# Fitting an antibody to a remorin domain

The antibody Fv studied here covers a patch of helices and an acidic connecting loop on a remorin C-terminal domain-containing protein from Paniceae grasses. Lysines and exposed hydrophobic side chains flank the loop.

Target sequence: MMERFLEIRTKQAEDEAKQLARENEAREKESRKKEARDKEAAKGDEFSIKRCISVINTMEVTKQEKTKAYAIFTKSKENRETFICASEQDQESALIWIRNEMA

Starting antibody: VH: QVQLVQSGAEVRKPGASVTVSCKTSGYTFTSYSIVWVRQAPGQGLEWMGVIYPTLGLTYFAQKFKGRVTLTRDTSTSTVFMELSSLRSDDTAIYYCARSEIRPTGGVPARILRFWGQGTLVTVSS VL: DIVMTQSPLSLPVTPGEAASISCRSSQSLDDVFGNSLLDWYLQKPGQSPQLLIYLASNRFTGVPHRFSGSGSGTEFTLKISRVEAEDVGVYYCMQSESLSTFGQGTKVEIK

The predicted pose of the binder on its target:
Amino acid sequence: MMERFLEIRTKQAEDEAKQLARENEAREKESRKKEARDKEAAKGDEFSIKRCISVINTMEVTKQEKTKAYAIFTKSKENRETFICASEQDQESALIWIRNEMA
Amino acid sequence: QVQLVQSGAEVRKPGASVTVSCKTSGYTFTSYSIVWVRQAPGQGLEWMGVIYPTLGLTYFAQKFKGRVTLTRDTSTSTVFMELSSLRSDDTAIYYCARSEIRPTGGVPARILRFWGQGTLVTVSS
Amino acid sequence: DIVMTQSPLSLPVTPGEAASISCRSSQSLDDVFGNSLLDWYLQKPGQSPQLLIYLASNRFTGVPHRFSGSGSGTEFTLKISRVEAEDVGVYYCMQSESLSTFGQGTKVEIK
Repeated sequence: MMERFLEIRTKQAEDEAKQLARENEAREKESRKKEARDKEAAKGDEFSIKRCISVINTMEVTKQEKTKAYAIFTKSKENRETFICASEQDQESALIWIRNEMA
Repeated sequence: QVQLVQSGAEVRKPGASVTVSCKTSGYTFTSYSIVWVRQAPGQGLEWMGVIYPTLGLTYFAQKFKGRVTLTRDTSTSTVFMELSSLRSDDTAIYYCARSEIRPTGGVPARILRFWGQGTLVTVSS
Repeated sequence: DIVMTQSPLSLPVTPGEAASISCRSSQSLDDVFGNSLLDWYLQKPGQSPQLLIYLASNRFTGVPHRFSGSGSGTEFTLKISRVEAEDVGVYYCMQSESLSTFGQGTKVEIK
């Protein structure tokens, strides 16, 4: 009974790994298509307020901090550029930068 | 491939503290935040808090501020949840889960896809 | 903290019938662009929760089309058009507007 439970958990993990591999391949292919399209279209929208808000919505933060970040995003394009570039490295760096800008 | 393996069941008396570990594997530990969720017997899921593992940034649900401490050890890819001043209503299964961004097209969304197996913590006098 | 309230808390259904679960938040879950930061999870007996719906209405990969989500602001609904035996478990809404909060859960079971 314990062995059967462990076998089920192992199969679930293997199935999830296969799913992730397929999703990564699709993401890479879609990333190439997007990259080409983005080069053509991207100059203003890449660092838009909408882009910044969609990115911070993927982070575990309070609404109070998100609302303060909105003010930082509206203040300058340089702020939006810094946030997006930091977010591409890791979410924690972007959040720490935002908190420092509020101080 | 991605695995979150938690430490074993714990029994404590009221007023004590407990620490549950969550060892991760199959991905870059510092790239994702770890969320802690508990489930009391016969009850629903309760979000407790989150840790970002690179520098240890944390946030907590208001109910748990002051009683929960989240830490990590990047050398072992492990997150630790300590709950102090235990009460009998802290009896629950405690889960760690990896927070991630939905991997394909459309508006990005935060999801909890990979979960640990859960750790039963029993608080009884 | 945003409070999430589900109804009903228990939902016995006959296979093949529709089911409807509602979720209400204490604050709007909409961002400034109209996305609703509300997800639905299913926890089957003895399993970890699994994502069904994200951003109020989007089915996650592999989720059957009999599941649909709707709503905005503070009121949201999950519908199962024809309940199957494999759909039993506890359904949770979860807000992601400010950290995260689960609803109390709705236990769906075959009667």

All structures and binding outcomes here are computed, not measured. Numbering runs sequentially along each chain. Each mutant is built from and compared with the parent, the best design so far. Antibody residues are labelled heavy or light.

## Mutant 1

Problem: What follows from heavy Y52R, Y59R and P103D with light D31W?

Solution: Binding is predicted to weaken greatly, and no reliable pose emerges. In the parent, heavy Tyr52 hydrogen-bonds to the target Glu60 backbone, heavy Tyr59 to target Glu65, and light Asp31 to target Asn57. Arginines might seem suited to this acidic patch, but they sacrifice aromatic packing.

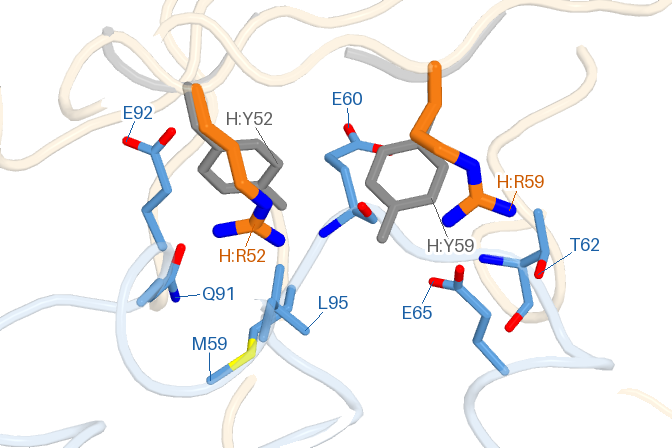
Heavy Y52R and Y59R on the parent's pose near target Glu60, Glu65 and Leu95, with old side chains gray, new ones orange and target residues blue. Here and below, any dashes link polar atoms that lie close in one sampled model; the discussion ignores those that don't recur across predictions.

## Mutant 2

Problem: How do heavy T54D and Y59R fare with light V32T and S98A?

Solution: They are computed to be strongly unfavorable, leaving the pose uncertain. The heavy Thr54 backbone hydrogen-bonds to target Glu92, which an aspartate might repel, though no mutation is isolated.

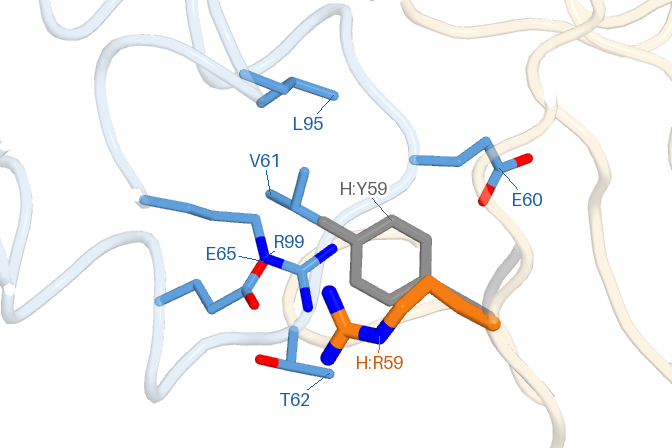
Heavy Y59R on the parent's pose, near target Val61, Thr62 and Glu65.

## Mutant 3

Problem: What does heavy Y52N do alone in CDR-H2?

Solution: It is predicted to weaken binding, with no dependable pose. Besides its hydrogen bond, the tyrosine lies against target Glu60, Glu92 and Leu95. Asparagine remains polar but probably lacks the reach and surface to span them.

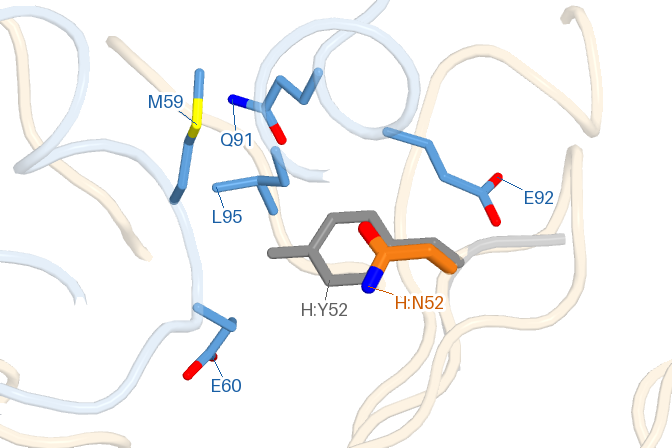
Heavy Y52N on the parent's pose, near target Glu60, Glu92 and Leu95.

## Mutant 4

Problem: What does light S98D do alone in CDR-L3?

Solution: It is predicted to strengthen binding and enters the parent. Aspartate keeps serine's packing and hydrogen bond at target Lys63, the latter to the backbone, and adds contact with target Thr62. Nearby lysines may welcome its charge, although it forms no modelled salt bridge.

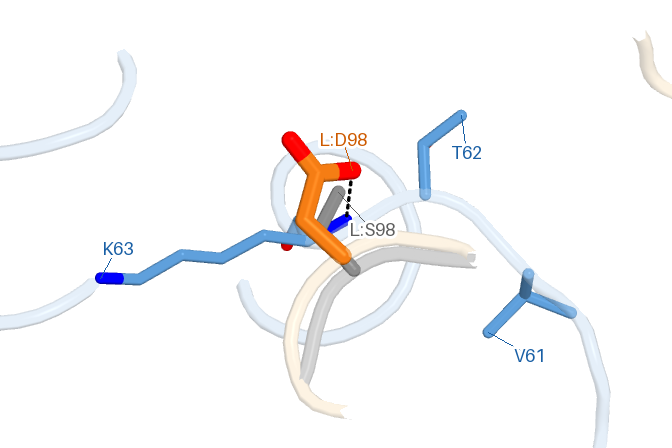
Light S98D beside target Thr62 and Lys63, with the parent laid onto the new pose.

## Mutant 5

Problem: How do heavy L57F and Y59K combine with light F33L and E97G?

Solution: The set is computed to be highly unfavorable, and its placement is unresolved. Glycine cannot keep the salt bridges from light Glu97 to target Lys63 and Lys66. Phenylalanine may also crowd target Glu92 and Leu95, where heavy Leu57 rests.

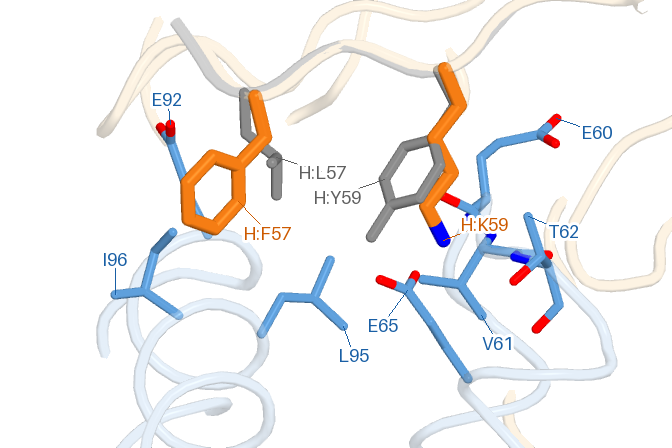
Heavy L57F and Y59K on the parent's pose, near target Glu65, Glu92 and Leu95.

## Mutant 6

Problem: What happens with heavy P53R, P108Y and R110W plus light D31H?

Solution: Predicted binding weakens sharply, without a trustworthy pose. Heavy Arg110, in CDR-H3, forms a salt bridge with target Glu60. Tryptophan cannot supply that charge, a plausible part of the loss.

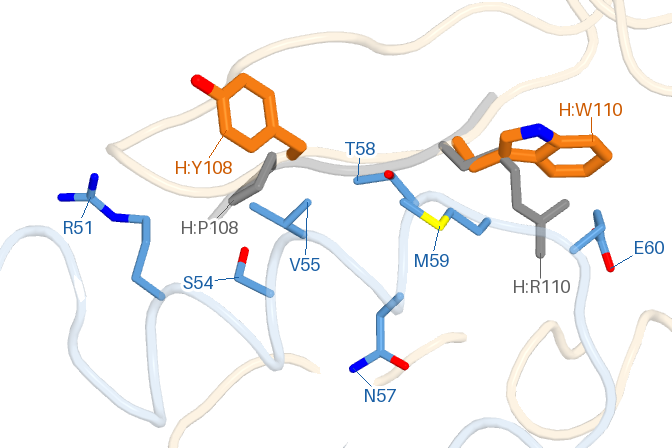
Heavy R110W and P108Y near target Ser54, Thr58 and Glu60.

## Mutant 7

Problem: What is the effect of heavy L55K, P108H, A109T and R110Q?

Solution: Together they are computed to be very unfavorable, and no pose is convincing. Glutamine removes the charge facing target Glu60, while lysine replaces a leucine that touches target Ile96. Either could contribute.

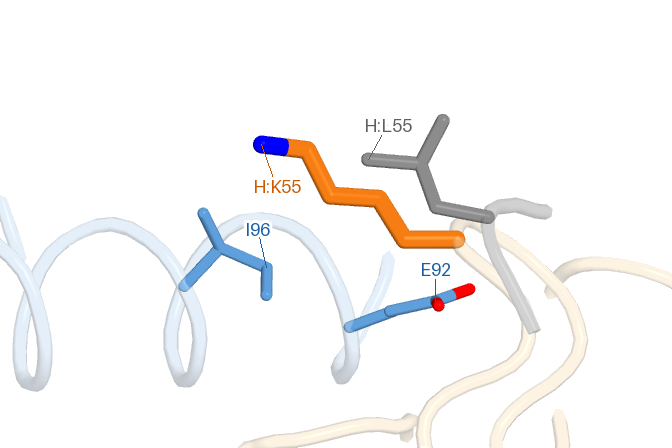
Heavy L55K on the parent's pose, near target Glu92 and Ile96.

## Mutant 8

Problem: What does heavy P108E do alone in CDR-H3?

Solution: It is predicted to weaken binding. Proline rests against target Ser54 and Thr58. Glutamate instead forms a salt bridge with target Arg51 and a backbone hydrogen bond to Ser54, and the pose shifts. In this setting, those bonds may not repay the lost packing and loop rigidity.

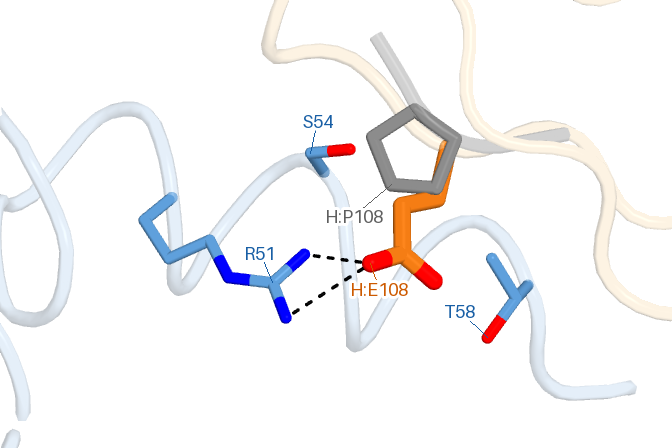
Heavy P108E beside target Arg51, Ser54 and Thr58, with the parent laid onto the new pose.

## Mutant 9

Problem: What about heavy P53L, P108E and A109T with light S96T?

Solution: This combination is computed to be favorable and becomes the parent. Heavy Glu108 again reaches target Arg51 and Ser54, while heavy Arg110 gains hydrogen bonds to the backbone of target Asn57 and Met59. The other new side chains only graze the target. Since P108E alone is unfavorable, they may help by adjusting the loops, but which matters is unknown.

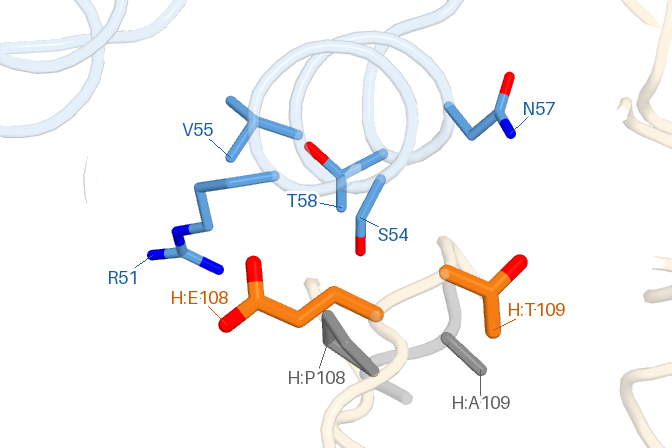
Heavy P108E and A109T near target Arg51, Ser54 and Thr58, with the parent laid onto the new pose.

## Mutant 10

Problem: How does heavy T104V fare with light V32L, N58E and L99V?

Solution: Binding is predicted to strengthen, and all four carry forward. In CDR-L1, light Leu32 settles against target Ile53 and Tyr70, whereas valine only brushed Ile53. Light Val99 keeps the backbone pairing with target Val61 and adds contact with Glu60. Heavy Val104 and light Glu58 make no lasting contact.

Elsewhere, heavy Ile101 reaches target Gln91 and the light Ser28 backbone bonds to target Lys63, while heavy Tyr59 loses target Val61 and Glu65. Better hydrophobic packing may explain the net gain, but credit cannot be assigned.

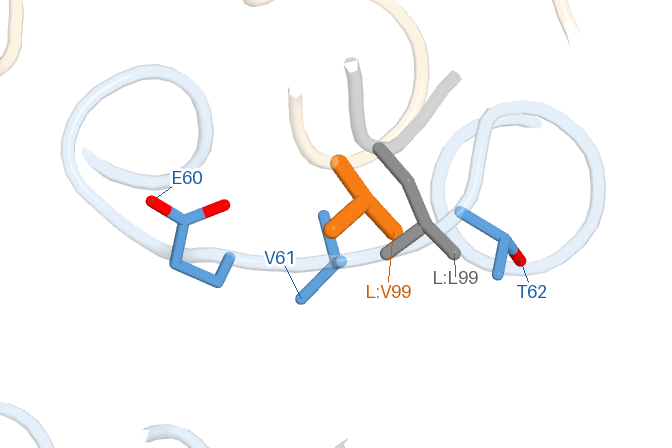
Light L99V beside target Glu60, Val61 and Thr62.

## Mutant 11

Problem: What comes of heavy V104F, V107N, T109I and R110F, all in CDR-H3?

Solution: The computed effect is strongly unfavorable, with no settled pose. The first three positions make little or no contact, but phenylalanine cannot reproduce the salt bridge and hydrogen bonds that heavy Arg110 makes around target Glu60.

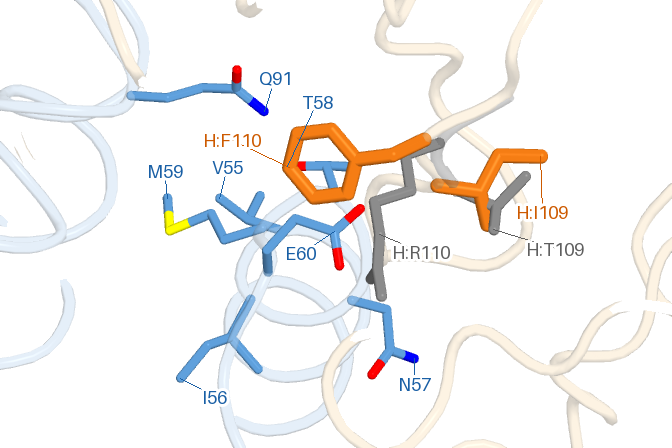
Heavy R110F and T109I on the parent's pose, near target Asn57, Met59 and Glu60.

## Mutant 12

Problem: How does heavy L57V combine with light S28W, L32D and V99L?

Solution: The mutant is predicted to weaken binding greatly and cannot be placed reliably. Aspartate puts charge where light Leu32 meets target Ile53 and Tyr70, and the shorter heavy Val57 may fall short of target Leu95.

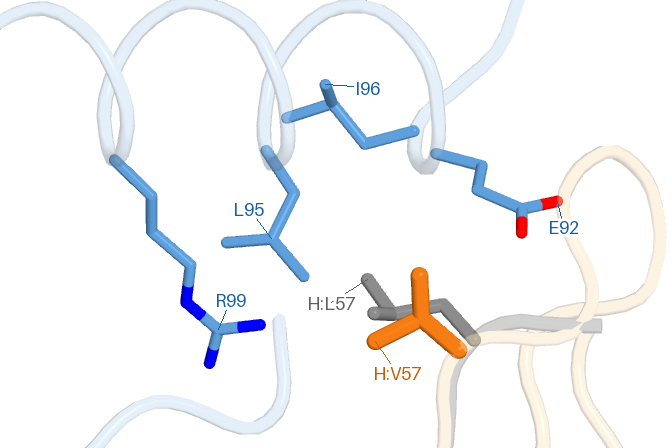
Heavy L57V on the parent's pose, near target Glu92 and Leu95.

## Mutant 13

Problem: What follows from heavy L55E, P103L and G105D with light E97D?

Solution: These are computed to be very unfavorable, and the pose is doubtful. Heavy Glu55 would bring like charge beside target Glu92. Light Asp97 keeps its charge but may be too short for the salt bridge with target Lys66.

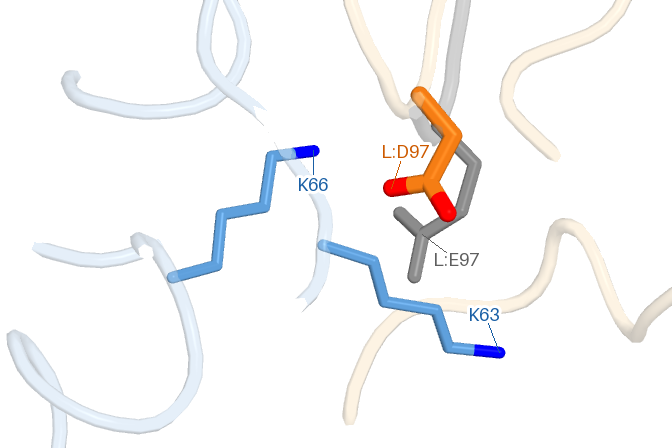
Light E97D on the parent's pose, near target Lys63 and Lys66.

## Mutant 14

Problem: What does light F33L do alone in CDR-L1?

Solution: It is computed to be about neutral, so the parent keeps phenylalanine. Leucine still covers target Lys50 and Ile53 and adds Ser54, while light Asp31 loses contact with Ile53. An aromatic ring seems unnecessary here.

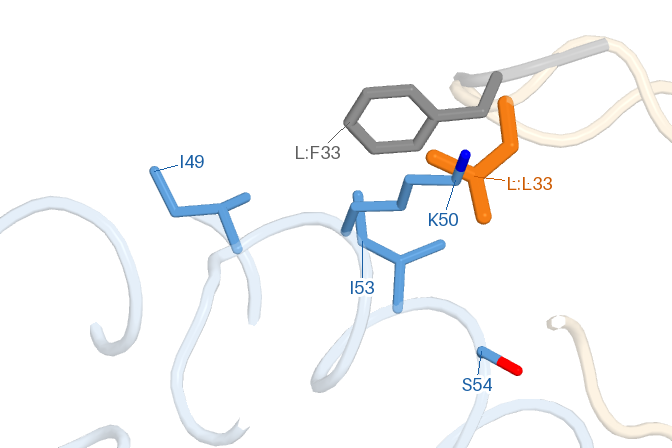
Light F33L beside target Lys50, Ile53 and Ser54.

## Mutant 15

Problem: What happens with heavy G106N and R110H plus light L32M and L37V?

Solution: Predicted binding weakens severely, and the antibody adopts a different pose. Heavy His110 sits by target Asp45, Ser48 and Lys50, having left Glu60. Light positions 32 and 37 lose their packing against target Ile53, Tyr70 and Asn57. Losing the arginine anchor may permit this move.

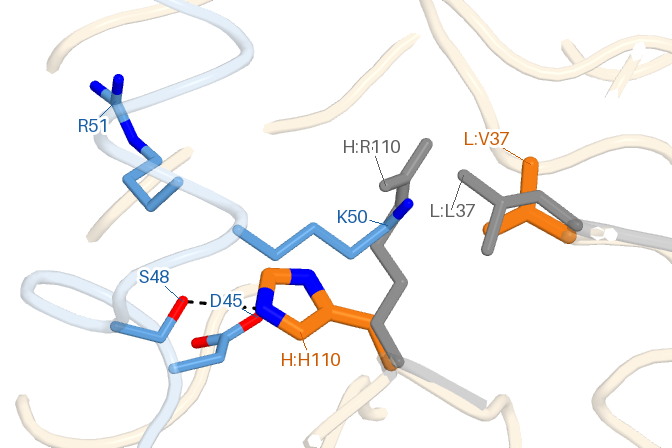
Heavy R110H and light L37V near target Asp45, Ser48 and Lys50, with the parent laid onto the new pose.

## Mutant 16

Problem: How do heavy Y52L, Y59T and I101L fare with light F33Q?

Solution: They are computed to be highly unfavorable. Heavy Leu52 loses target Glu60 and Leu95, heavy Leu101 only skims target Thr58, and light Gln33 leaves target Lys50 and Ile53. Heavy Glu108 also loses its salt bridge. New hydrogen bonds, including those from heavy Thr59 to target Glu60 and Arg99, apparently cannot compensate.

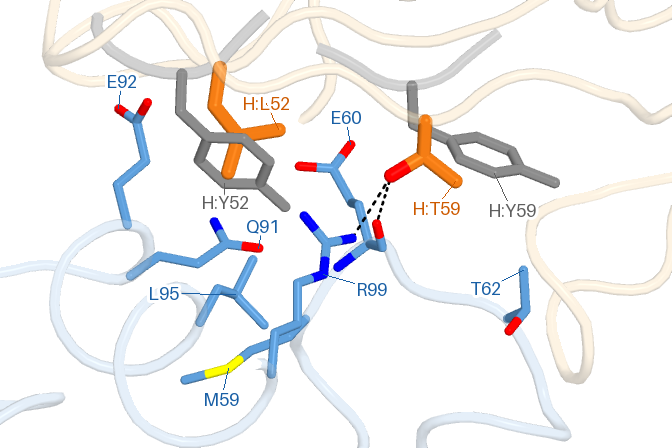
Heavy Y52L and Y59T near target Glu60, Glu92 and Arg99.

## Mutant 17

Problem: What is the effect of heavy L55R, G105E and T109F with light L32I?

Solution: They are predicted to weaken binding greatly, yielding no credible pose. Arginine could in principle pair with target Glu92, which heavy Leu55 contacts, and isoleucine remains hydrophobic beside target Ile53. The parent's contacts do not explain this loss.

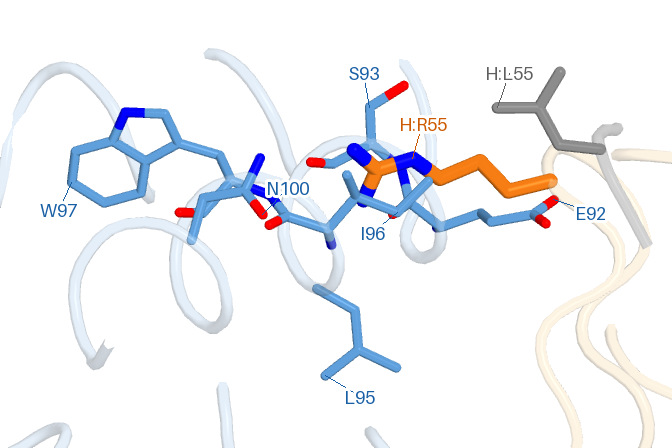
Heavy L55R on the parent's pose, near target Glu92 and Ile96.

## What this target wants

Mutant 10 is the best design overall, with a confidently modelled interface and much stronger predicted binding than the start. It carries heavy P53L, T104V, P108E and A109T, and light V32L, N58E, S96T, S98D and L99V.

Final antibody: VH: QVQLVQSGAEVRKPGASVTVSCKTSGYTFTSYSIVWVRQAPGQGLEWMGVIYLTLGLTYFAQKFKGRVTLTRDTSTSTVFMELSSLRSDDTAIYYCARSEIRPVGGVETRILRFWGQGTLVTVSS VL: DIVMTQSPLSLPVTPGEAASISCRSSQSLDDLFGNSLLDWYLQKPGQSPQLLIYLASERFTGVPHRFSGSGSGTEFTLKISRVEAEDVGVYYCMQTEDVSTFGQGTKVEIK

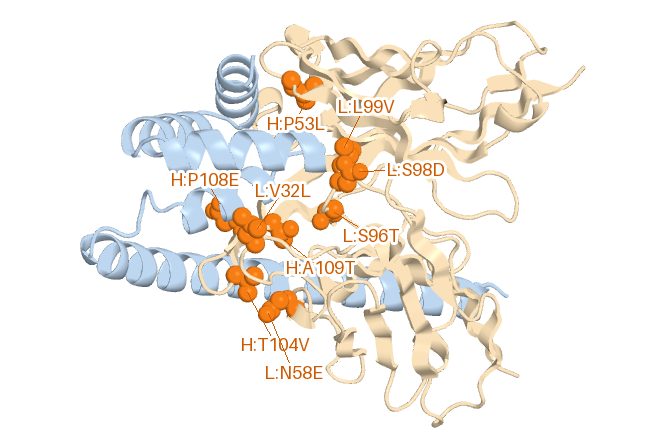
The final complex, with the target pale blue, the antibody pale orange and side chains differing from the start as orange spheres.

The predictions favor surrounding target Glu60 with heavy Arg110, heavy Tyr52 and light Ser100, backed by hydrophobic heavy Trp47 and Val50. Target Glu92 takes backbone hydrogen bonds from heavy positions 54 to 57, and target Val61 pairs with the backbone of light Val99.

They also favor acidic light residues 97 and 98 near target Lys63 and Lys66, and hydrophobic light residues 32 and 33 over target Ile53. Position 33 accepts phenylalanine or leucine. Heavy Glu108 pairs with target Arg51, but appears in an improved design only alongside other mutations.

Avoid replacing heavy Tyr52 with a small polar residue, and be wary of removing heavy Arg110 or putting charge at heavy 55 or light 32. Only the tyrosine warning rests on an isolated mutation; the others are inferred from combinations.